This site on the ribosomal-processing cysteine protease Prp from Faecalicoccus poses a mixed chemical problem. Acidic side chains, a glutamine amide, exposed backbone and small hydrophobic patches lie close together across helices, strands and loops. A binder, here a nanobody (VHH), has to cover the nonpolar parts while giving the polar groups partners in place of water.

Target sequence: MIHISIHQTDEDCEITIDGHAQYAEPGKDIVCSAVSTLFDTLMSALQLSSSEVYEYEDPPKARIKRVDEWAGSSIDIFRIGVRGVEAQYPDYVSVSDW

Starting nanobody: QVQLVETGGGLVQAGGSLRLSCAASGNSLRFNVMGWYRQAPGKQRELVAAITDTGITRYADSVQGRFTISRDNAKNAVYLQMNSLTPEDTAVYFCNATIRRTSGERRIERYWGQGTQVTVSS

Predicted starting complex, target first:
């Protein structure tokens, strides 16, 4: 199961993606692919923000400092995307937004 | 080490135009995003415009419709056409470029130029 954590404060946001969907074999798992694509798209979009962005691996994690309007909107699109995947595959994806 | 070099700043009367240019020395990196920030005396540095390597653009509200960002990927250069300039556009303009690295602890790197002065007189 993939656990997606989104924690936003007044100025900052932290996103962690932990675990595996185990929907299909590695390389054929469309649920893992969907989540990975949404995260990579978010990281690319954040390059257009003035926010300071730190990205980590194992597990995938992002720390966004001084969230500007662009970063906030990009994070909101990420929320919409992962909630859509959660709704379609509720046994494989869980989103915690706090 | 990457250095961004800005050119095209100067003094111009209100209503006039300027074109800023920025190119990376060393020409070894392919930037994902290039852009322009500005800083007026006593103010924080603010985004003016940014452009991705695929042509997606973003502008500050205060410059929308007056400024146009473009880039030349072959020259690793970014340009800012500034039209209908007002005294409120007076600032030091900084070139900015970013790269998202595929490895390492910090995967988004930002590079800055030294800045070029733009002064708009009334």
């Amino acid at each position: 199961m993939i656990h997606i954590s989104i924690h936003q404060t007044d100025e900052d946001c932290e996103i962690t993606i932990d675990g595996h969907a185990q929907y299909a074999e590695p390389g054929k798992d469309i649920v893992c692919s969907a989540v990975s694509t949404l995260f990579d798209t978010l990281m690319s979009a954040l390059q257009l923000s003035s926010s300071e962005v730190y990205e980590y691996e194992d597990p995938p994690k992002a720390r966004i400092k001084r969230v500007d309007e662009w970063a906030g909107s990009s994070i909101d699109i990420f929320r919409i995307g992962v909630r859509g995947v959660e709704a379609q595959y509720p046994d494989y994806v869980s989103v915690s937004d706090w | 080490q990457v250095q961004l070099v800005e050119t095209g700043g100067g003094l111009v009367q209100a209503g006039g135009s300027l074109r800023l240019s920025c190119a990376a020395s060393g020409n070894s990196l392919r930037f994902n995003v290039m852009g322009w920030y500005r800083q007026a005396p006593g103010k924080q540095r603010e985004l003016v415009a940014a452009i991705t390597d695929t042509g997606i653009t973003r502008y500050a509200d205060s410059v929308q419709g007056r400024f146009t960002i473009s880039r030349d990927n072959a020259k690793n250069a970014v340009y800012l056409q500034m039209n209908s300039l007002t005294p409120e556009d007076t600032a030091v303009y900084f070139c900015n470029a970013t790269i998202r690295r595929t490895s390492g602890e910090r995967r988004i790197e930002r590079y800055w130029g030294q800045g070029t002065q733009v002064t708009v007189s009334s």

All structures and effects here are computed, so a prediction rather than an experiment decides how each candidate fares. Each is compared with the reference, the best design so far. Numbering is sequential along each chain and follows no antibody scheme.

The first candidate carries N32L in CDR1, where the asparagine rests against Q47 on a target helix. Predicted binding is greatly reduced, and the nanobody can no longer be placed reliably. A small polar residue may be needed beside the glutamine or for the shape of the loop, but there are no contacts to check this against.

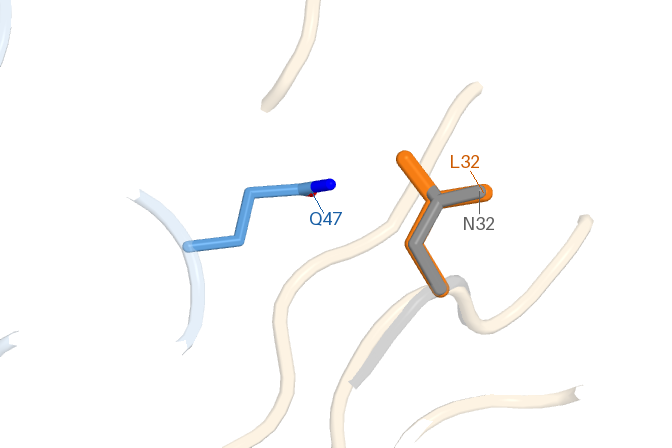
N32L laid onto the earlier design's pose near target Q47, with the old side chain gray, the new one orange and the target blue. The close-ups each come from a single predicted structure, whose polar contacts are dashed; the description keeps to bonds found in a majority of the models.

R107K replaces a CDR3 arginine that lies against target E55 and E57 and forms a salt bridge with E55. The candidate is predicted to bind better and becomes the reference. Lysine keeps the packing and salt bridge at E55 but leaves E57. Nearby, binder I108 shifts from target Q47 to E55, and binder T98 trades its hydrogen bond to Q47 for packing. The shorter cation may let the loop settle more comfortably along the target strand.

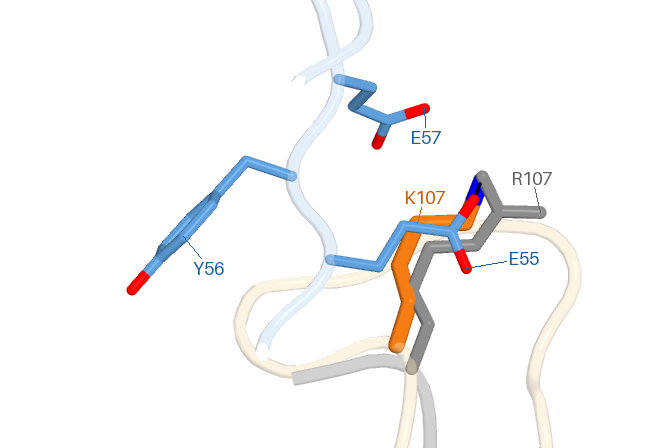
R107K with target E55, Y56 and E57.

V33T puts a hydroxyl into CDR1, where valine touches target Q47 and L48. Predicted binding is essentially unchanged, and valine stays. Threonine touches only Q47, while binder T98 loses its Q47 contact and binder R110 its hydrogen bond to the target S49 backbone. The similar shape seems tolerated, but the hydroxyl shows no new bond.

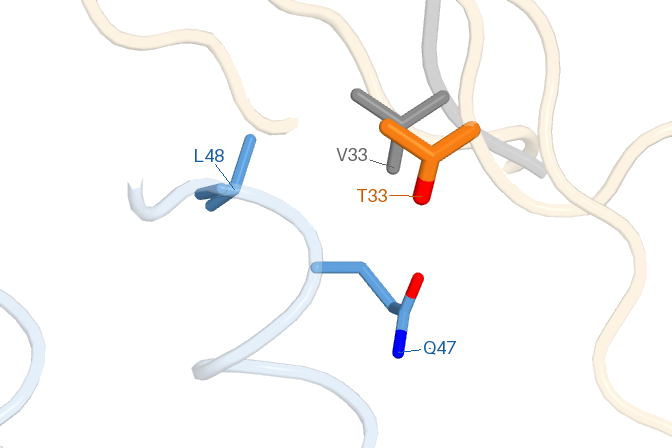
V33T with target Q47 and L48.

T98I+R110Y changes two CDR3 residues: a threonine lying against target Q47 and an arginine that hydrogen-bonds to the backbone of target S49 and S51. The predicted effect is positive, and both replacements are carried forward. Isoleucine still meets Q47, and tyrosine bonds to the backbone of target V53, in a strand. Fuller nonpolar packing or the new backbone partner could each help, and this pair does not separate them.

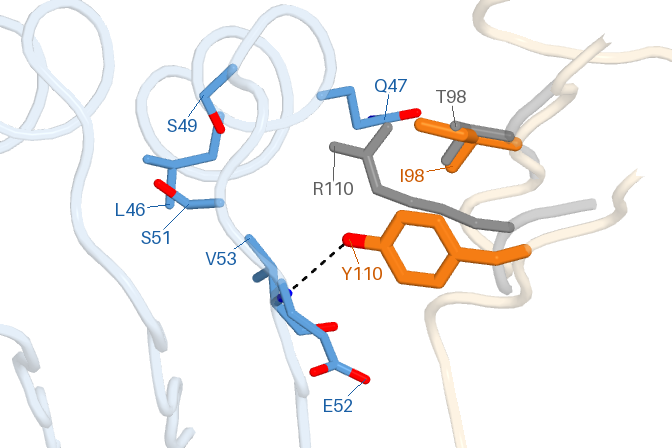
T98I+R110Y with target Q47, S49, S51 and V53.

I98Q+Y110F alters the same positions, which now touch target Q47 and the V53 backbone. This candidate is expected to be a weaker binder. Glutamine bonds to the Q47 backbone and binder V33 reaches target L48, but phenylalanine only grazes V53. Removing the tyrosine hydroxyl is a plausible cause, although the more polar residue at 98 may also contribute.

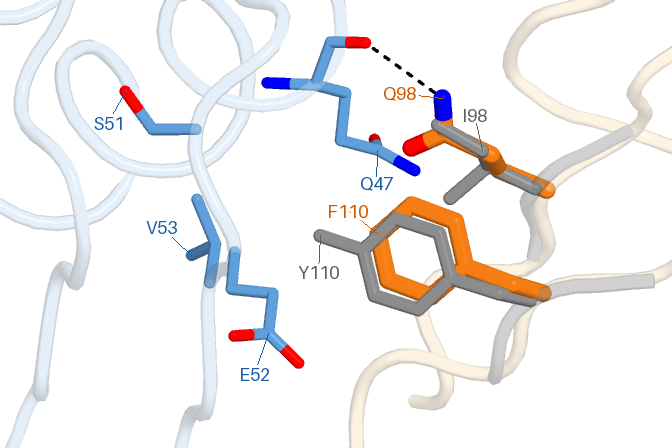
I98Q+Y110F with target Q47, S51, E52 and V53.

R100H replaces a CDR3 arginine that forms salt bridges with target D40 and E55 and lies against M43 and Q47. It comes out far behind in the prediction, with no dependable binding geometry. Histidine is shorter and mostly neutral, so it probably cannot link the acid on the helix to the acid on the strand.

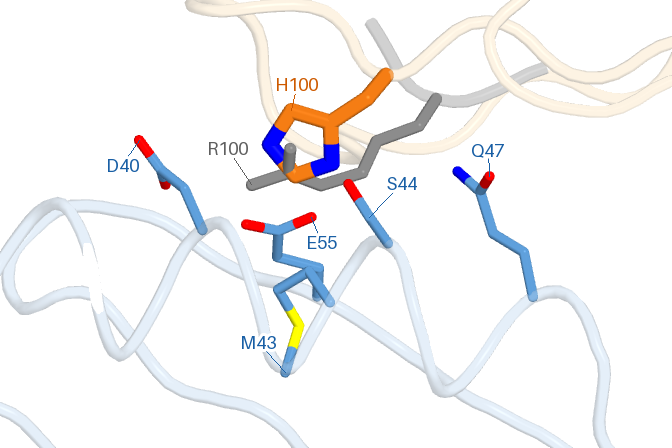
R100H with target D40, M43, Q47 and E55.

K107R+Y110R restores two starting arginines. In the reference, K107 holds target E55 through packing, a salt bridge and a bond between backbones, while Y110 bonds to the target V53 backbone. Predicted binding is reduced. R107 only brushes target E55 and E57, and R110 makes marginal contact with Q47, S49 and S51. Positive charge apparently needs the right geometry to be useful, even on this acidic surface.

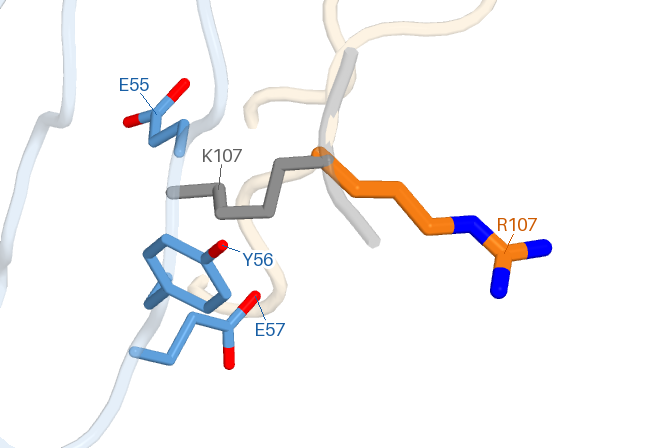
K107R with target E55, Y56 and E57.

V33N+R106G replaces the valine against target Q47 and a CDR3 arginine against target Y54. The candidate is predicted to bind far worse. Asparagine retains the Q47 contact and adds a hydrogen bond to its backbone, whereas glycine leaves Y54 and scarcely reaches E55. Glycine may loosen the loop, but a cost from asparagine cannot be excluded.

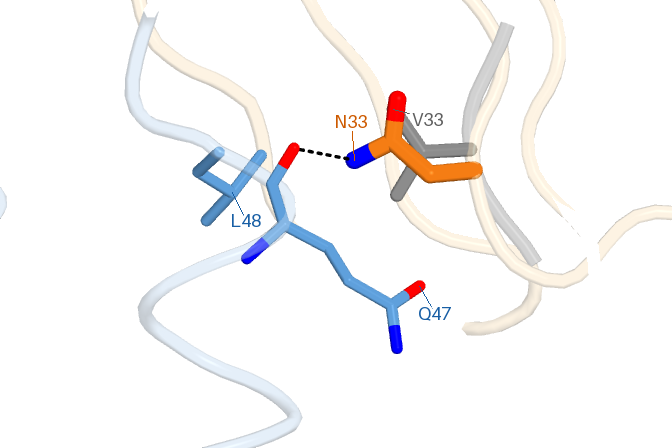
V33N with target Q47 and L48.

V33T returns, now on a reference containing I98 and Y110, in which the valine touches target Q47. It comes out ahead in the prediction and joins the reference. Threonine both contacts Q47 and hydrogen-bonds to it, and binder A50 gains a contact with target L48. Since this replacement makes little difference on the earlier background, the CDR3 changes probably create a setting in which the hydroxyl finds a partner.

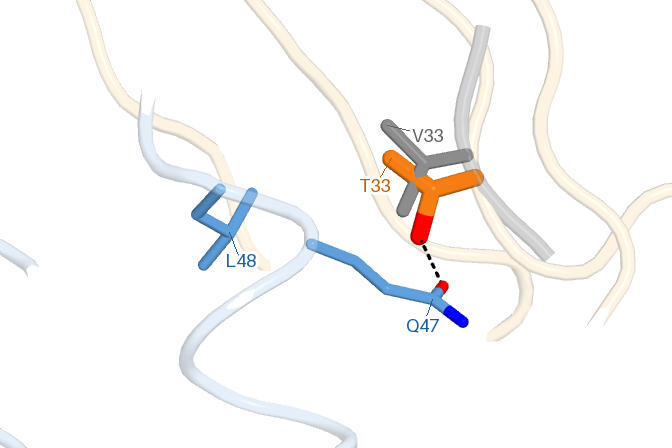
V33T beside target Q47 and L48.

T102R introduces a cation in CDR3, where threonine has only a glancing contact with target E57. The predicted effect is neutral, and threonine is retained. Arginine engages E57 no more firmly, although binder K107 now rests against that glutamate. Position 102 seems too peripheral to make use of the charge.

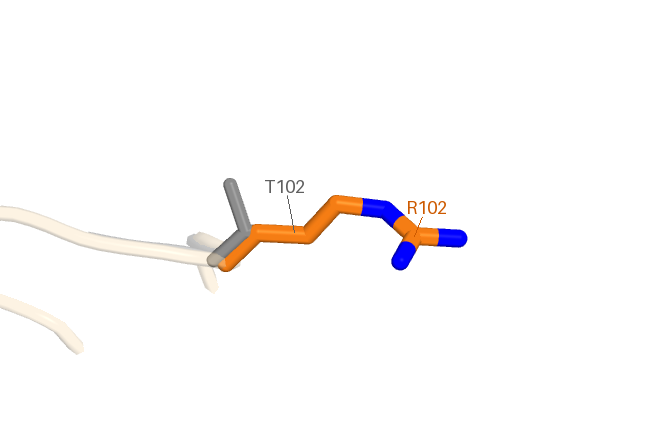
T102R, with no target residue close enough to be drawn.

I98F+I108L replaces two CDR3 isoleucines, the first against target Q47 and the second against V53 and E55. The result is expected to be a much weaker binder. Phenylalanine still meets Q47, and leucine adds target Y54 to the earlier contacts. Binder framework Y37 gains a bond to the target S49 backbone, while binder A50 loses L48. These contacts do not explain so large a drop, though aromatic bulk or altered branching might strain the fit.

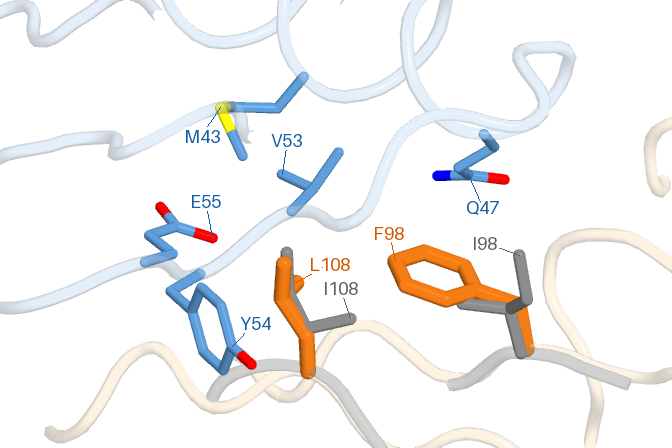
I98F+I108L with target M43, Q47, V53, Y54 and E55.

R100F+K107F puts aromatic rings in place of the arginine at target D40, M43 and E55 and the lysine paired with E55. The predicted effect is strongly negative, and no trustworthy complex emerges. Neither ring can form a salt bridge, which likely leaves the target's carboxylates without suitable partners.

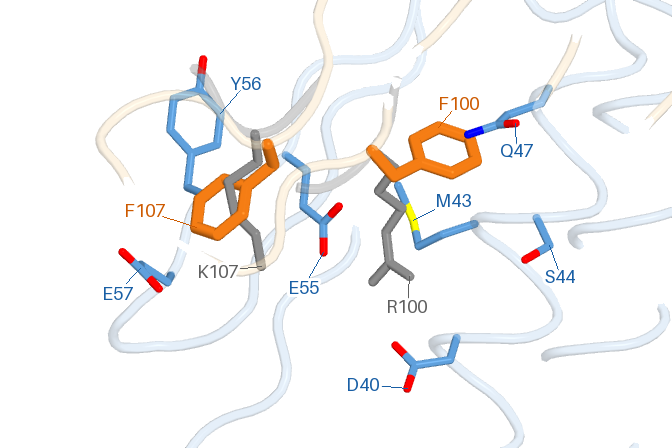
R100F+K107F laid onto the earlier design's pose, with target D40, M43, E55 and E57.

R106K exchanges one cation for another at a position with no consistent target contact in the current reference. Predicted binding is about the same, so arginine stays. Lysine also finds no lasting partner, which suggests that a long, charged side chain here faces mostly solvent.

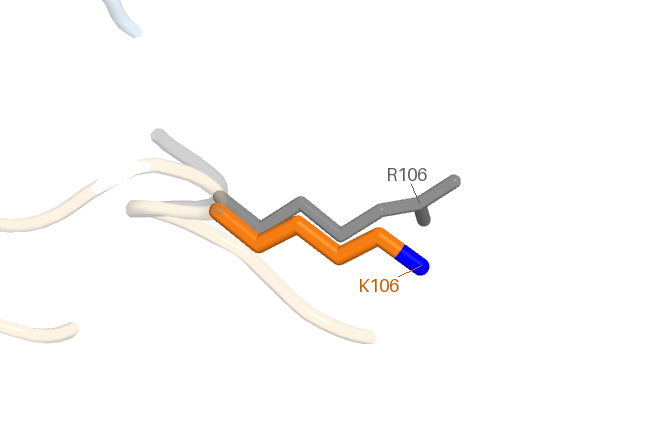
R106K, with no target residue near enough to be drawn.

K107R+Y110R is tried again with T33 present, replacing the lysine paired with target E55 and the tyrosine bonded to the V53 backbone. Predicted binding is sharply reduced. R107 hardly reaches E55, R110 only skims target S49 and S51, and binder A50 loses target L48. As before, the arginines appear unable to reproduce the contacts along the strand.

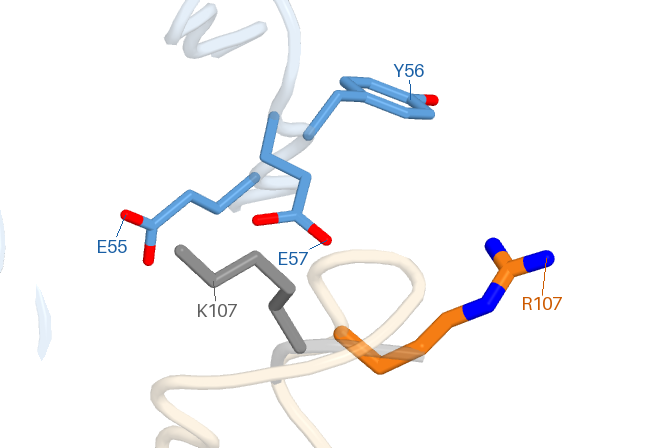
K107R beside target E55, Y56 and E57.

R100N substitutes a short amide for the arginine that bridges target D40 and E55 and touches M43. The candidate is predicted to bind much worse, and its position on the target is uncertain. Polarity without reach or charge seems insufficient here.

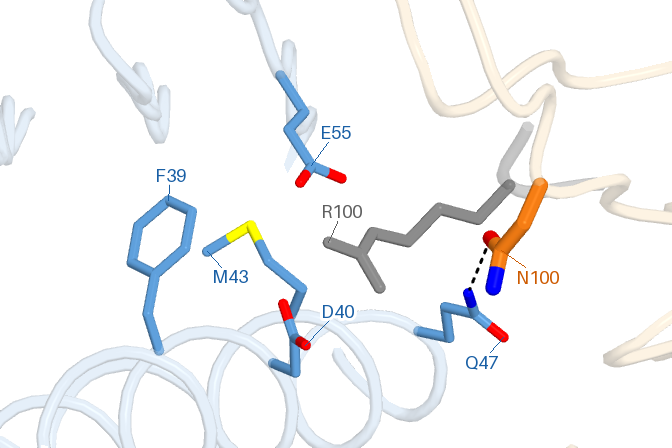
R100N with target D40, M43, Q47 and E55.

A50V+R100V enlarges the CDR2 alanine against target L48 and shortens the arginine at D40, M43 and E55. It falls far behind in the prediction, without a well-defined complex. Loss of the arginine is the likely cause given the other replacements at 100, so A50V cannot be judged separately.

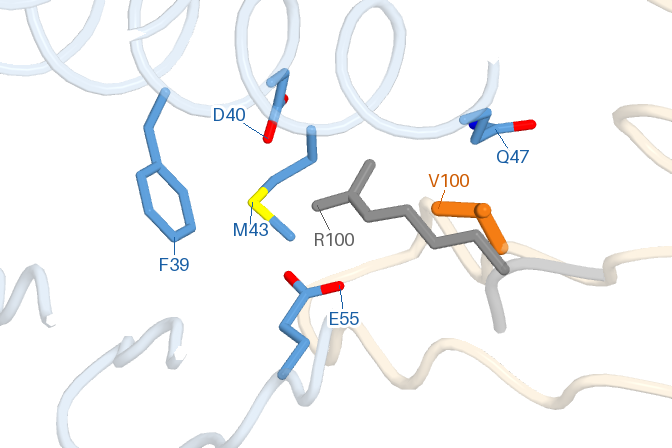
R100V with target D40, M43, Q47 and E55.

The best design overall carries V33T+T98I+R107K+R110Y. It is predicted to bind far better than the starting nanobody, and its interface is modelled with confidence.

Final sequence: QVQLVETGGGLVQAGGSLRLSCAASGNSLRFNTMGWYRQAPGKQRELVAAITDTGITRYADSVQGRFTISRDNAKNAVYLQMNSLTPEDTAVYFCNAIIRRTSGERKIEYYWGQGTQVTVSS

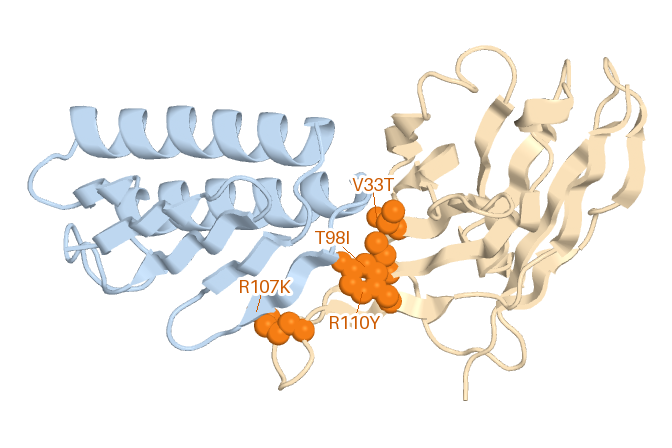
The whole final complex, with the target pale blue, the binder pale orange and the side chains that differ from the start as orange spheres.

The predictions favor a binder that meets the target's acids with well-placed cations: arginine at 100, spanning target D40 and E55, and lysine at 107, also paired with E55. Along the target strand they favor isoleucine at 108 against V53 and E55, and tyrosine at 110 bonded to the V53 backbone. Around target Q47 they favor isoleucine at 98 and, with I98 and Y110 present, a hydrogen-bonding threonine at 33. The preferences at 98, 108 and 110 rest on paired replacements.

In CDR2, binder A50, T52 and R58 cover target L48, and R58 also bonds to its backbone, touches target W70 and pairs with target D68, though none of these three is varied alone. Arginine at binder 102 or lysine at 106 brings no predicted gain. The predictions argue against leucine at 32, against every tested replacement of R100, and against the combinations I98Q+Y110F, I98F+I108L, V33N+R106G and K107R+Y110R.